# Designing a minibinder against a bacterial gas vesicle protein

The target is a bacterial gas vesicle protein, or possibly one domain of it: MALKFAEAIKKARTELETIIGLELGSTISAHPDGDGWRVTLEAVEKKSIPDSMDILGIFEVNLDGNGDISEFNRVRMRKRIDMDENA

The starting design is a 93-residue minibinder: SRAARQVKNLLAIASVLEELAKLKTAEEIKARVDERAEELKNSPEFDIKDPLIGGVLPLITDAIKAAPTYEEKMKVIEDAIKDTKEYVEILRN

Predicted starting complex, target first:
């Protein structure tokens, strides 16, 4: 019943950053999934010059009903510049 | 930037919720929630195509409609305002 998407996003971001050790980018989406959440996040895999050419990993993070990461996967990679043109 | 657009859209969602919180009956809330959501989606500055925004708005409006009593609808609205504003603060930092 209670909506907790901000908490889900915060926990997913904090815990994923700790696990993979990469700077996080944007939150792409967050959806309820069972009694937990599926949060899609970006992380900087490789910094580039200029930063529009940064390589981002796109991670799908599953949280359980307690808000803990049950699994995560890097589902794709992209350049930062490619995202700015996704209308 | 994407974060800046998300902040703007989340604050717009929070503003609609604050207006719904002023209504006095479950029937008024039920009658107005879809109307206000449609007005928001049709706003030229609202980006319903952003997967975060497009997921959060229906999540909130569906939860409001599903709550059976005025008291439960109000709890959903208040929780959604709090949740939305907490995420805005995350984006601003």
């Amino acid at each position: 019943m209670a909506l907790k998407f901000a908490e889900a996003i915060k926990k997913a971001r904090t815990e994923l950053e700790t696990i993979i050790g990469l700077e996080l980018g944007s939150t792409i989406s967050a959806h309820p999934d069972g009694d937990g959440w599926r949060v899609t996040l970006e992380a900087v895999e490789k910094k580039s010059i200029p930063d529009s050419m940064d390589i981002l990993g796109i991670f799908e993070v599953n949280l359980d009903g307690n808000g803990d990461i049950s699994e995560f996967n890097r589902v794709r990679m992209r350049k930062r510049i490619d995202m700015d043109e996704n209308a | 930037s994407r974060a800046a657009r998300q902040v703007k859209n989340l604050l717009a969602i929070a503003s609609v919720l604050e207006e719904l919180a002023k209504l006095k009956t479950a029937e008024e809330i039920k009658a107005r929630v879809d109307e206000r959501a449609e007005e928001l989606k049709n706003s030229p500055e609202f980006d319903i195509k952003d997967p975060l925004i497009g997921g959060v708005l229906p999540l909130i409006t569906d939860a409001i409609k599903a709550a059976p009593t005025y008291e439960e609808k109000m709890k959903v609205i208040e929780d959604a305002i709090k949740d939305t504003k907490e995420y805005v603060e995350i984006l601003r930092n």

Every structure and every effect on binding described here is a computed estimate, presumably reasonable but never measured.

1. What does Arg2Met do in the binder's first helix? Arg2 rests against the target's Ile28. With methionine there, predicted binding is weaker, and the starting sequence remains the working design. The model cannot place this variant on the target with confidence, so there are no reliable contacts to explain the loss.

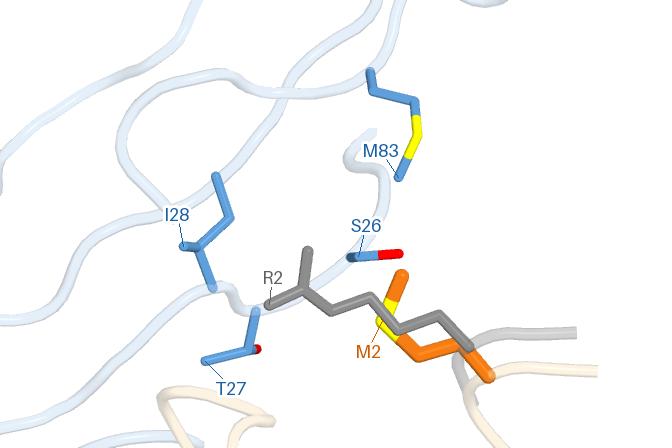
Arg2Met near target Ser26, Thr27, Ile28 and Met83, with the old side chain in gray, the new one in orange and target residues in blue. Only one of the repeated predictions is pictured each time, with dashes for its possible hydrogen bonds; the text goes by what most predictions agree on, which may be fewer bonds.

2. How does Thr84Ile fare in the fourth helix? Thr84 only grazes the target's Phe5. Computed binding goes up, and this variant becomes the working design. Ile84 sits against the Phe5 ring, which probably suits a fully nonpolar side chain better than one carrying a hydroxyl.

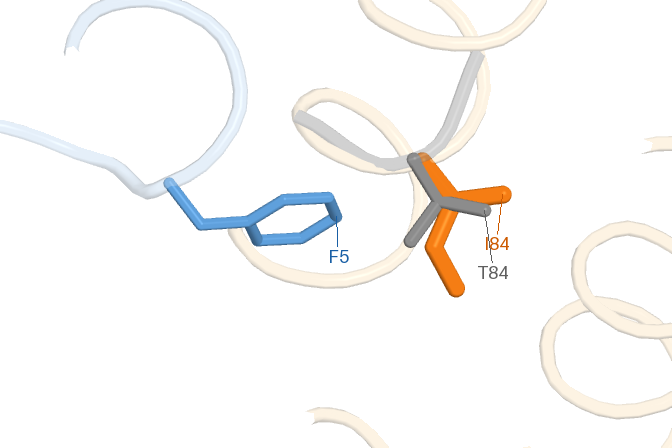
Thr84Ile beside the target's Phe5.

3. What happens with Ala3Arg, back in the first helix? Ala3 has no lasting contact with the target. Predicted affinity decreases sharply, and alanine stays. No dependable bound arrangement emerges, so the cause is unclear, although the added bulk or positive charge could be responsible.

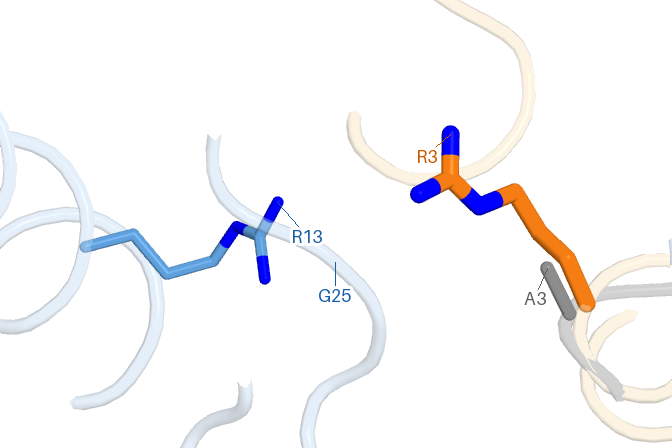
Ala3Arg with the target's Arg13 and Gly25.

4. What comes of swapping one ring for another with Tyr87His? Tyr87, in the fourth helix, lies against target Phe5, Ala6 and Ile9 and hydrogen-bonds to Thr27. The calculation strongly disfavors the mutation, which is dropped. The binder's placement becomes uncertain, perhaps because histidine is too polar for that hydrophobic patch.

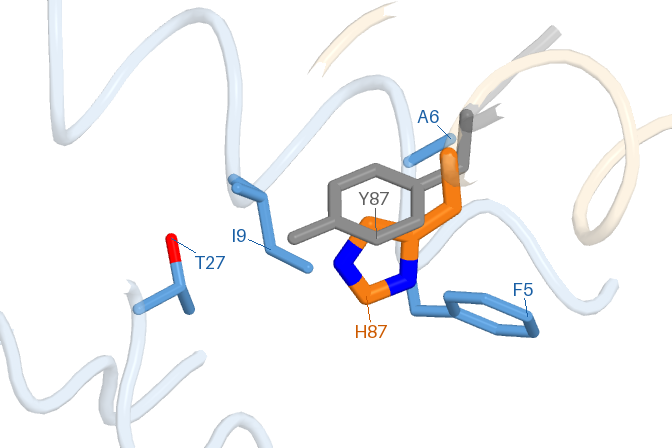
Tyr87His among target Phe5, Ala6, Ile9 and Thr27.

5. And what about Tyr87Asn? It replaces the same tyrosine, which spans the target's hydrophobic patch and Thr27, with a short amide. Computed binding goes down, so the working design is unchanged. Again the model settles on no clear complex. A small polar group is probably poor cover for a nonpolar surface.

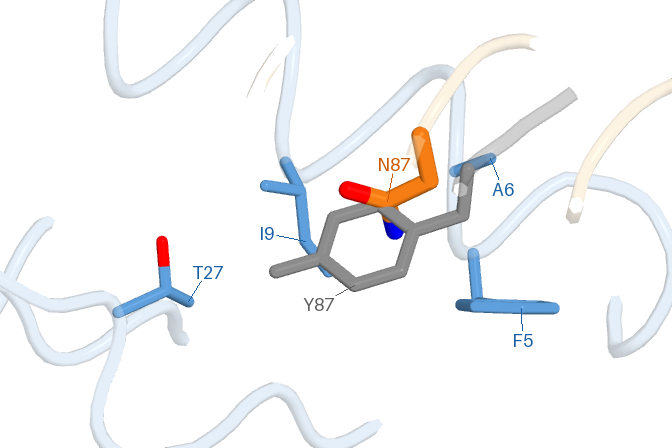
Tyr87Asn with target Phe5, Ala6, Ile9 and Thr27.

6. How does Tyr87Leu compare? An aliphatic side chain now replaces the tyrosine that touches target Phe5, Ala6 and Ile9 and bonds to Thr27. Predicted affinity increases greatly, and Leu87 joins Ile84 in the working design. Leucine gives up the hydrogen bond but keeps the nonpolar contacts. Elsewhere, binder Leu52 reaches target Thr27, binder Ile60 meets Phe5, and binder Asp83 regains a hydrogen bond to the target's Lys4 backbone. The binder's Glu86 also no longer sits close to the like-charged target Glu7. A compact hydrophobic residue seems to let the whole interface settle.

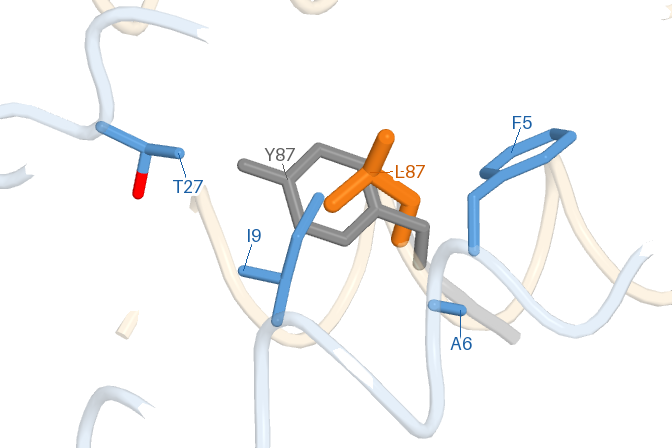
Tyr87Leu facing target Phe5, Ala6, Ile9 and Thr27.

7. Does removing a carbon with Ile84Val matter? Ile84 leans on the target's Phe5. Predicted binding is about the same, and isoleucine is retained. Valine still reaches the ring, which suggests that nonpolar character counts for more here than exact length.

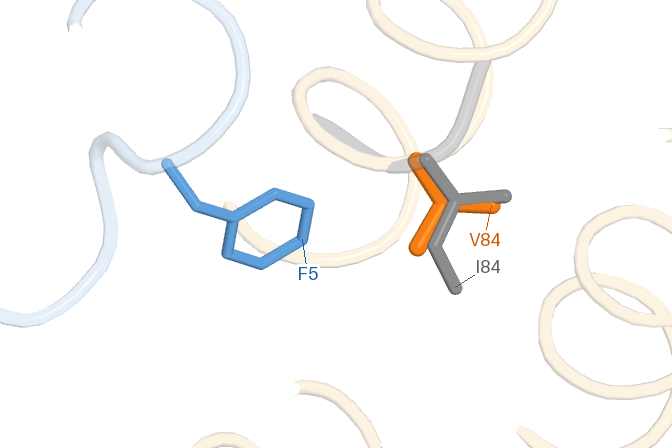
Ile84Val next to the target's Phe5.

8. What is the effect of Ile90Pro, near the end of the fourth helix? Ile90 contacts target Ala6 and Lys10. By the model, this variant is far less likely to bind, and it is set aside. Proline keeps no consistent contact, and binder Asp83 loses its hydrogen bond to the target's Lys4 backbone. Lacking a backbone NH, proline may also distort the helix that carries Asp83.

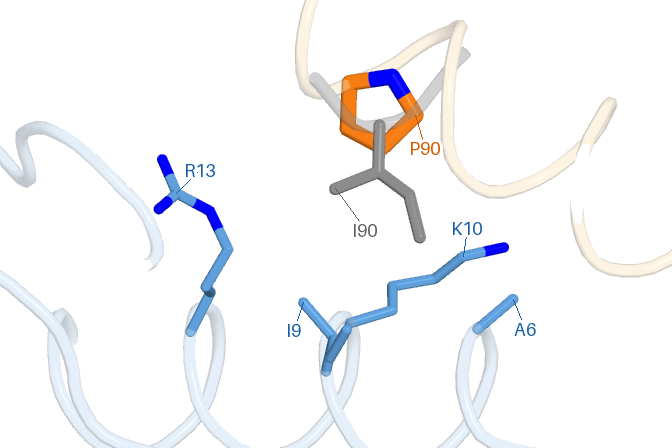
Ile90Pro with target Ala6, Ile9, Lys10 and Arg13.

9. What if Ile90Lys puts a charge there? The isoleucine it replaces lies against target Ala6 and Lys10. Computed binding goes down steeply, so Ile90 stays. Lys90 touches Lys10 but not Ala6, while binder Asp83 loses contact with target Lys4 and its hydrogen bonds to the Lys4 and Phe5 backbone. Repulsion between the lysines plausibly shifts the helix.

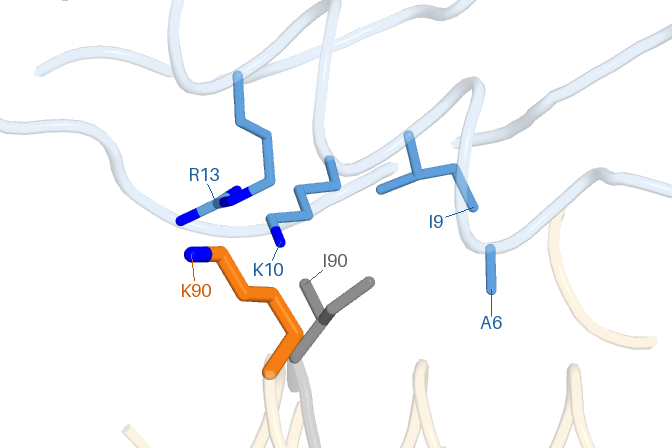
Ile90Lys near target Ala6, Ile9, Lys10 and Arg13.

10. Does the model distinguish between isomers in Ile90Leu? The mutation moves the branch point of the side chain that meets target Ala6 and Lys10. Predicted affinity hardly changes, and the working design keeps isoleucine. Leu90 contacts target Ile9 and Lys10 instead, so either aliphatic shape appears to fit along the target's helix.

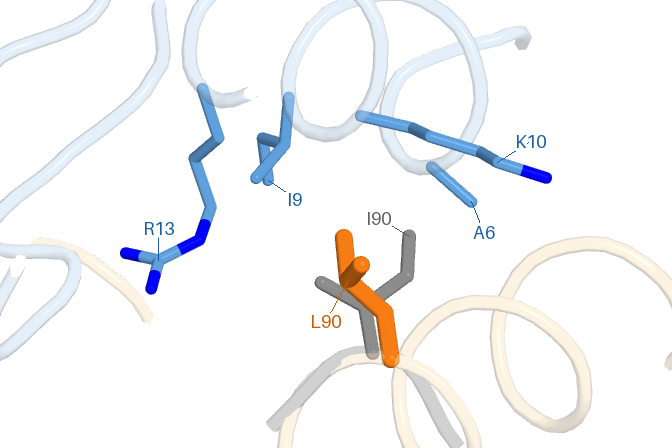
Ile90Leu alongside target Ala6, Ile9, Lys10 and Arg13.

11. What does Pro51Ala change in the third helix? Pro51 rests on Ile28, in a strand of the target. Computed binding holds level, and the mutation is not carried forward. Alanine only brushes target Ile28 and Ser29, while binder Arg2 gains a hydrogen bond to the Ile28 backbone. The gain and the loss may cancel.

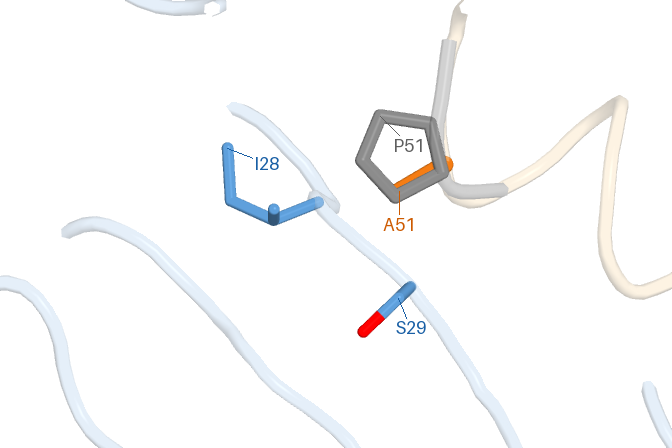
Pro51Ala beside the target's Ile28 and Ser29.

12. How does a shorter acid, Glu86Asp, perform? Glu86, in the fourth helix, makes only glancing contact with target Ala6. The calculation has no real preference, so glutamate remains. Aspartate touches Ala6 just as lightly and carries the same charge, which probably explains the tie.

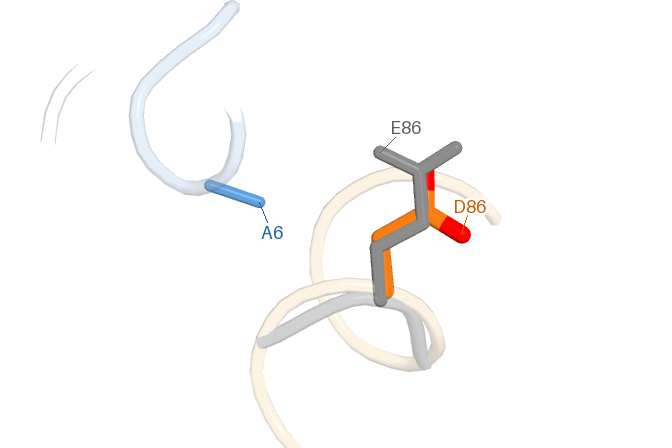
Glu86Asp with the target's Ala6.

13. What follows when Gly55Tyr adds a ring to the third helix? Gly55 just skims the target's His31. Predicted binding is much weaker, and glycine is kept. Tyrosine does press against His31, but binder Leu59 loses target Pro32 and Trp37, and binder Leu52 loses Thr27. The ring seems to prop the helix away from the target's strands, costing more than its own contact supplies.

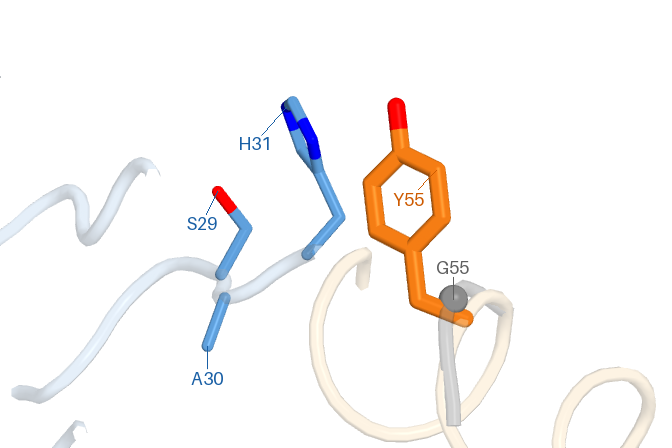
Gly55Tyr near target Ser29, Ala30 and His31.

14. What does the extra bulk of Ala80Trp do in the fourth helix? Ala80 lightly touches target Leu3 and Phe5. Predicted affinity is essentially unchanged, and alanine stays. Trp80 and binder Leu52 both gain contact with Phe5, but binder Ile60 and Ile84 lose theirs, and binder Asp83 loses its hydrogen bond to target Lys4. Tryptophan apparently displaces other partners of Phe5 for no net benefit.

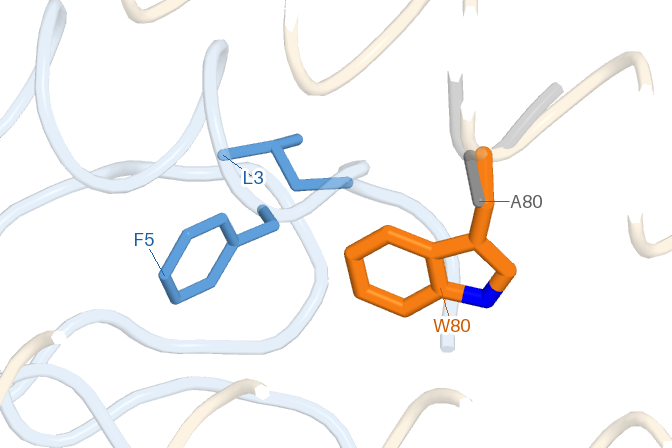
Ala80Trp with the target's Leu3 and Phe5.

15. How does Leu87Phe, a ring without tyrosine's hydroxyl, turn out? Leu87 nestles against target Phe5, Ala6 and Ile9. The variant is heavily disfavored by the calculation, and leucine remains. Phenylalanine keeps those contacts and adds target Thr27, but binder Ile60 parts from Phe5. That contact is also absent with tyrosine, so a large ring here may hold the surfaces apart.

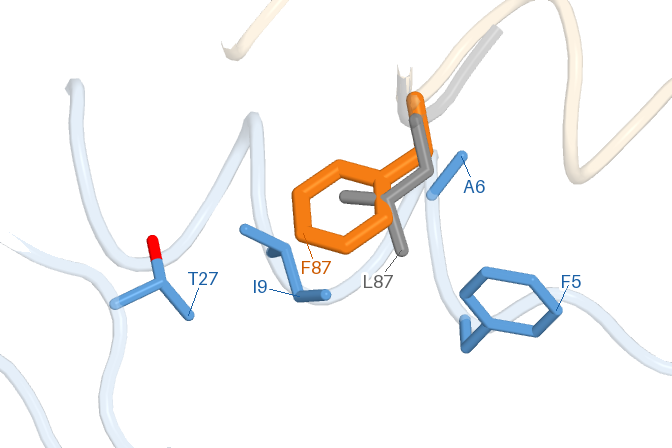
Leu87Phe among target Phe5, Ala6, Ile9 and Thr27.

16. Does removing a charge with Arg5Asn make a difference? Arg5, in the first helix, has no persistent contact with the target. Computed binding stays about where it is, and arginine is retained. Asparagine makes no stable contact either, so this position probably contributes little to the interface.

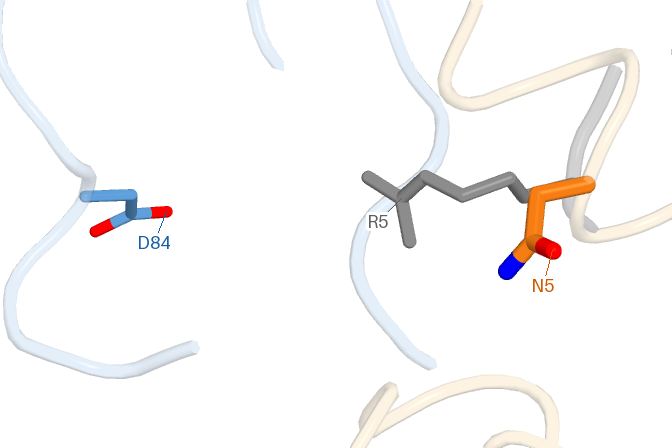
Arg5Asn with the target's Asp84.

The best design overall is Thr84Ile/Tyr87Leu, with a confidently modelled interface and much stronger predicted binding than the start: SRAARQVKNLLAIASVLEELAKLKTAEEIKARVDERAEELKNSPEFDIKDPLIGGVLPLITDAIKAAPTYEEKMKVIEDAIKDIKELVEILRN

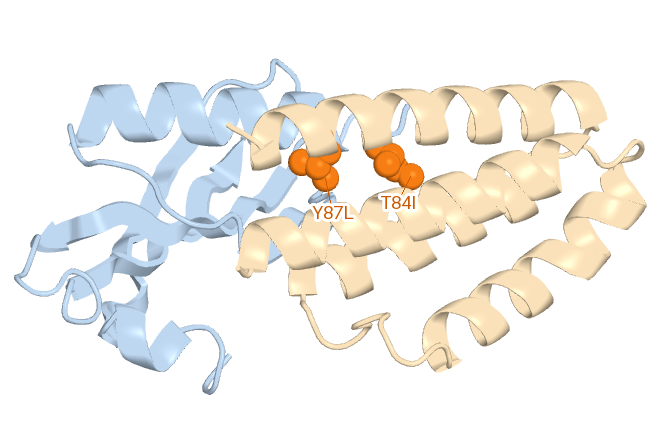
The final complex, with the target in pale blue, the binder in pale orange and the side chains changed by Thr84Ile/Tyr87Leu as orange spheres.

The predictions favor a binder that surrounds the target's Phe5 with medium-sized aliphatic side chains, here Val56, Ile60, Ile84 and Leu87. Position 87, which also covers target Ala6 and Ile9, does best with leucine, ahead of both the polar and the aromatic residues tried. Position 84 accepts isoleucine or valine, and position 90, beside target Lys10, accepts isoleucine or leucine.

Backbone hydrogen bonds frame this nonpolar center in the model. Binder Asp83 engages target Lys4, Phe5 and Ala6 at the start of a helix, a natural site for a carboxylate. Binder Gln6 bonds to the target's Thr27 backbone, and the backbone of binder Leu52 pairs with that of target Ile28. Binder Leu59 adds hydrophobic contact with target Leu3, Pro32 and Trp37. These roles rest on the modelled structure, since no variant mutates those binder residues.

The calculation disfavors proline or lysine at position 90, a bulky ring in place of Gly55 and, for reasons the contacts leave open, Arg2Met and Ala3Arg. On this target, it favors a close nonpolar fit that preserves neighboring contacts over a larger side chain that gains a contact at their expense.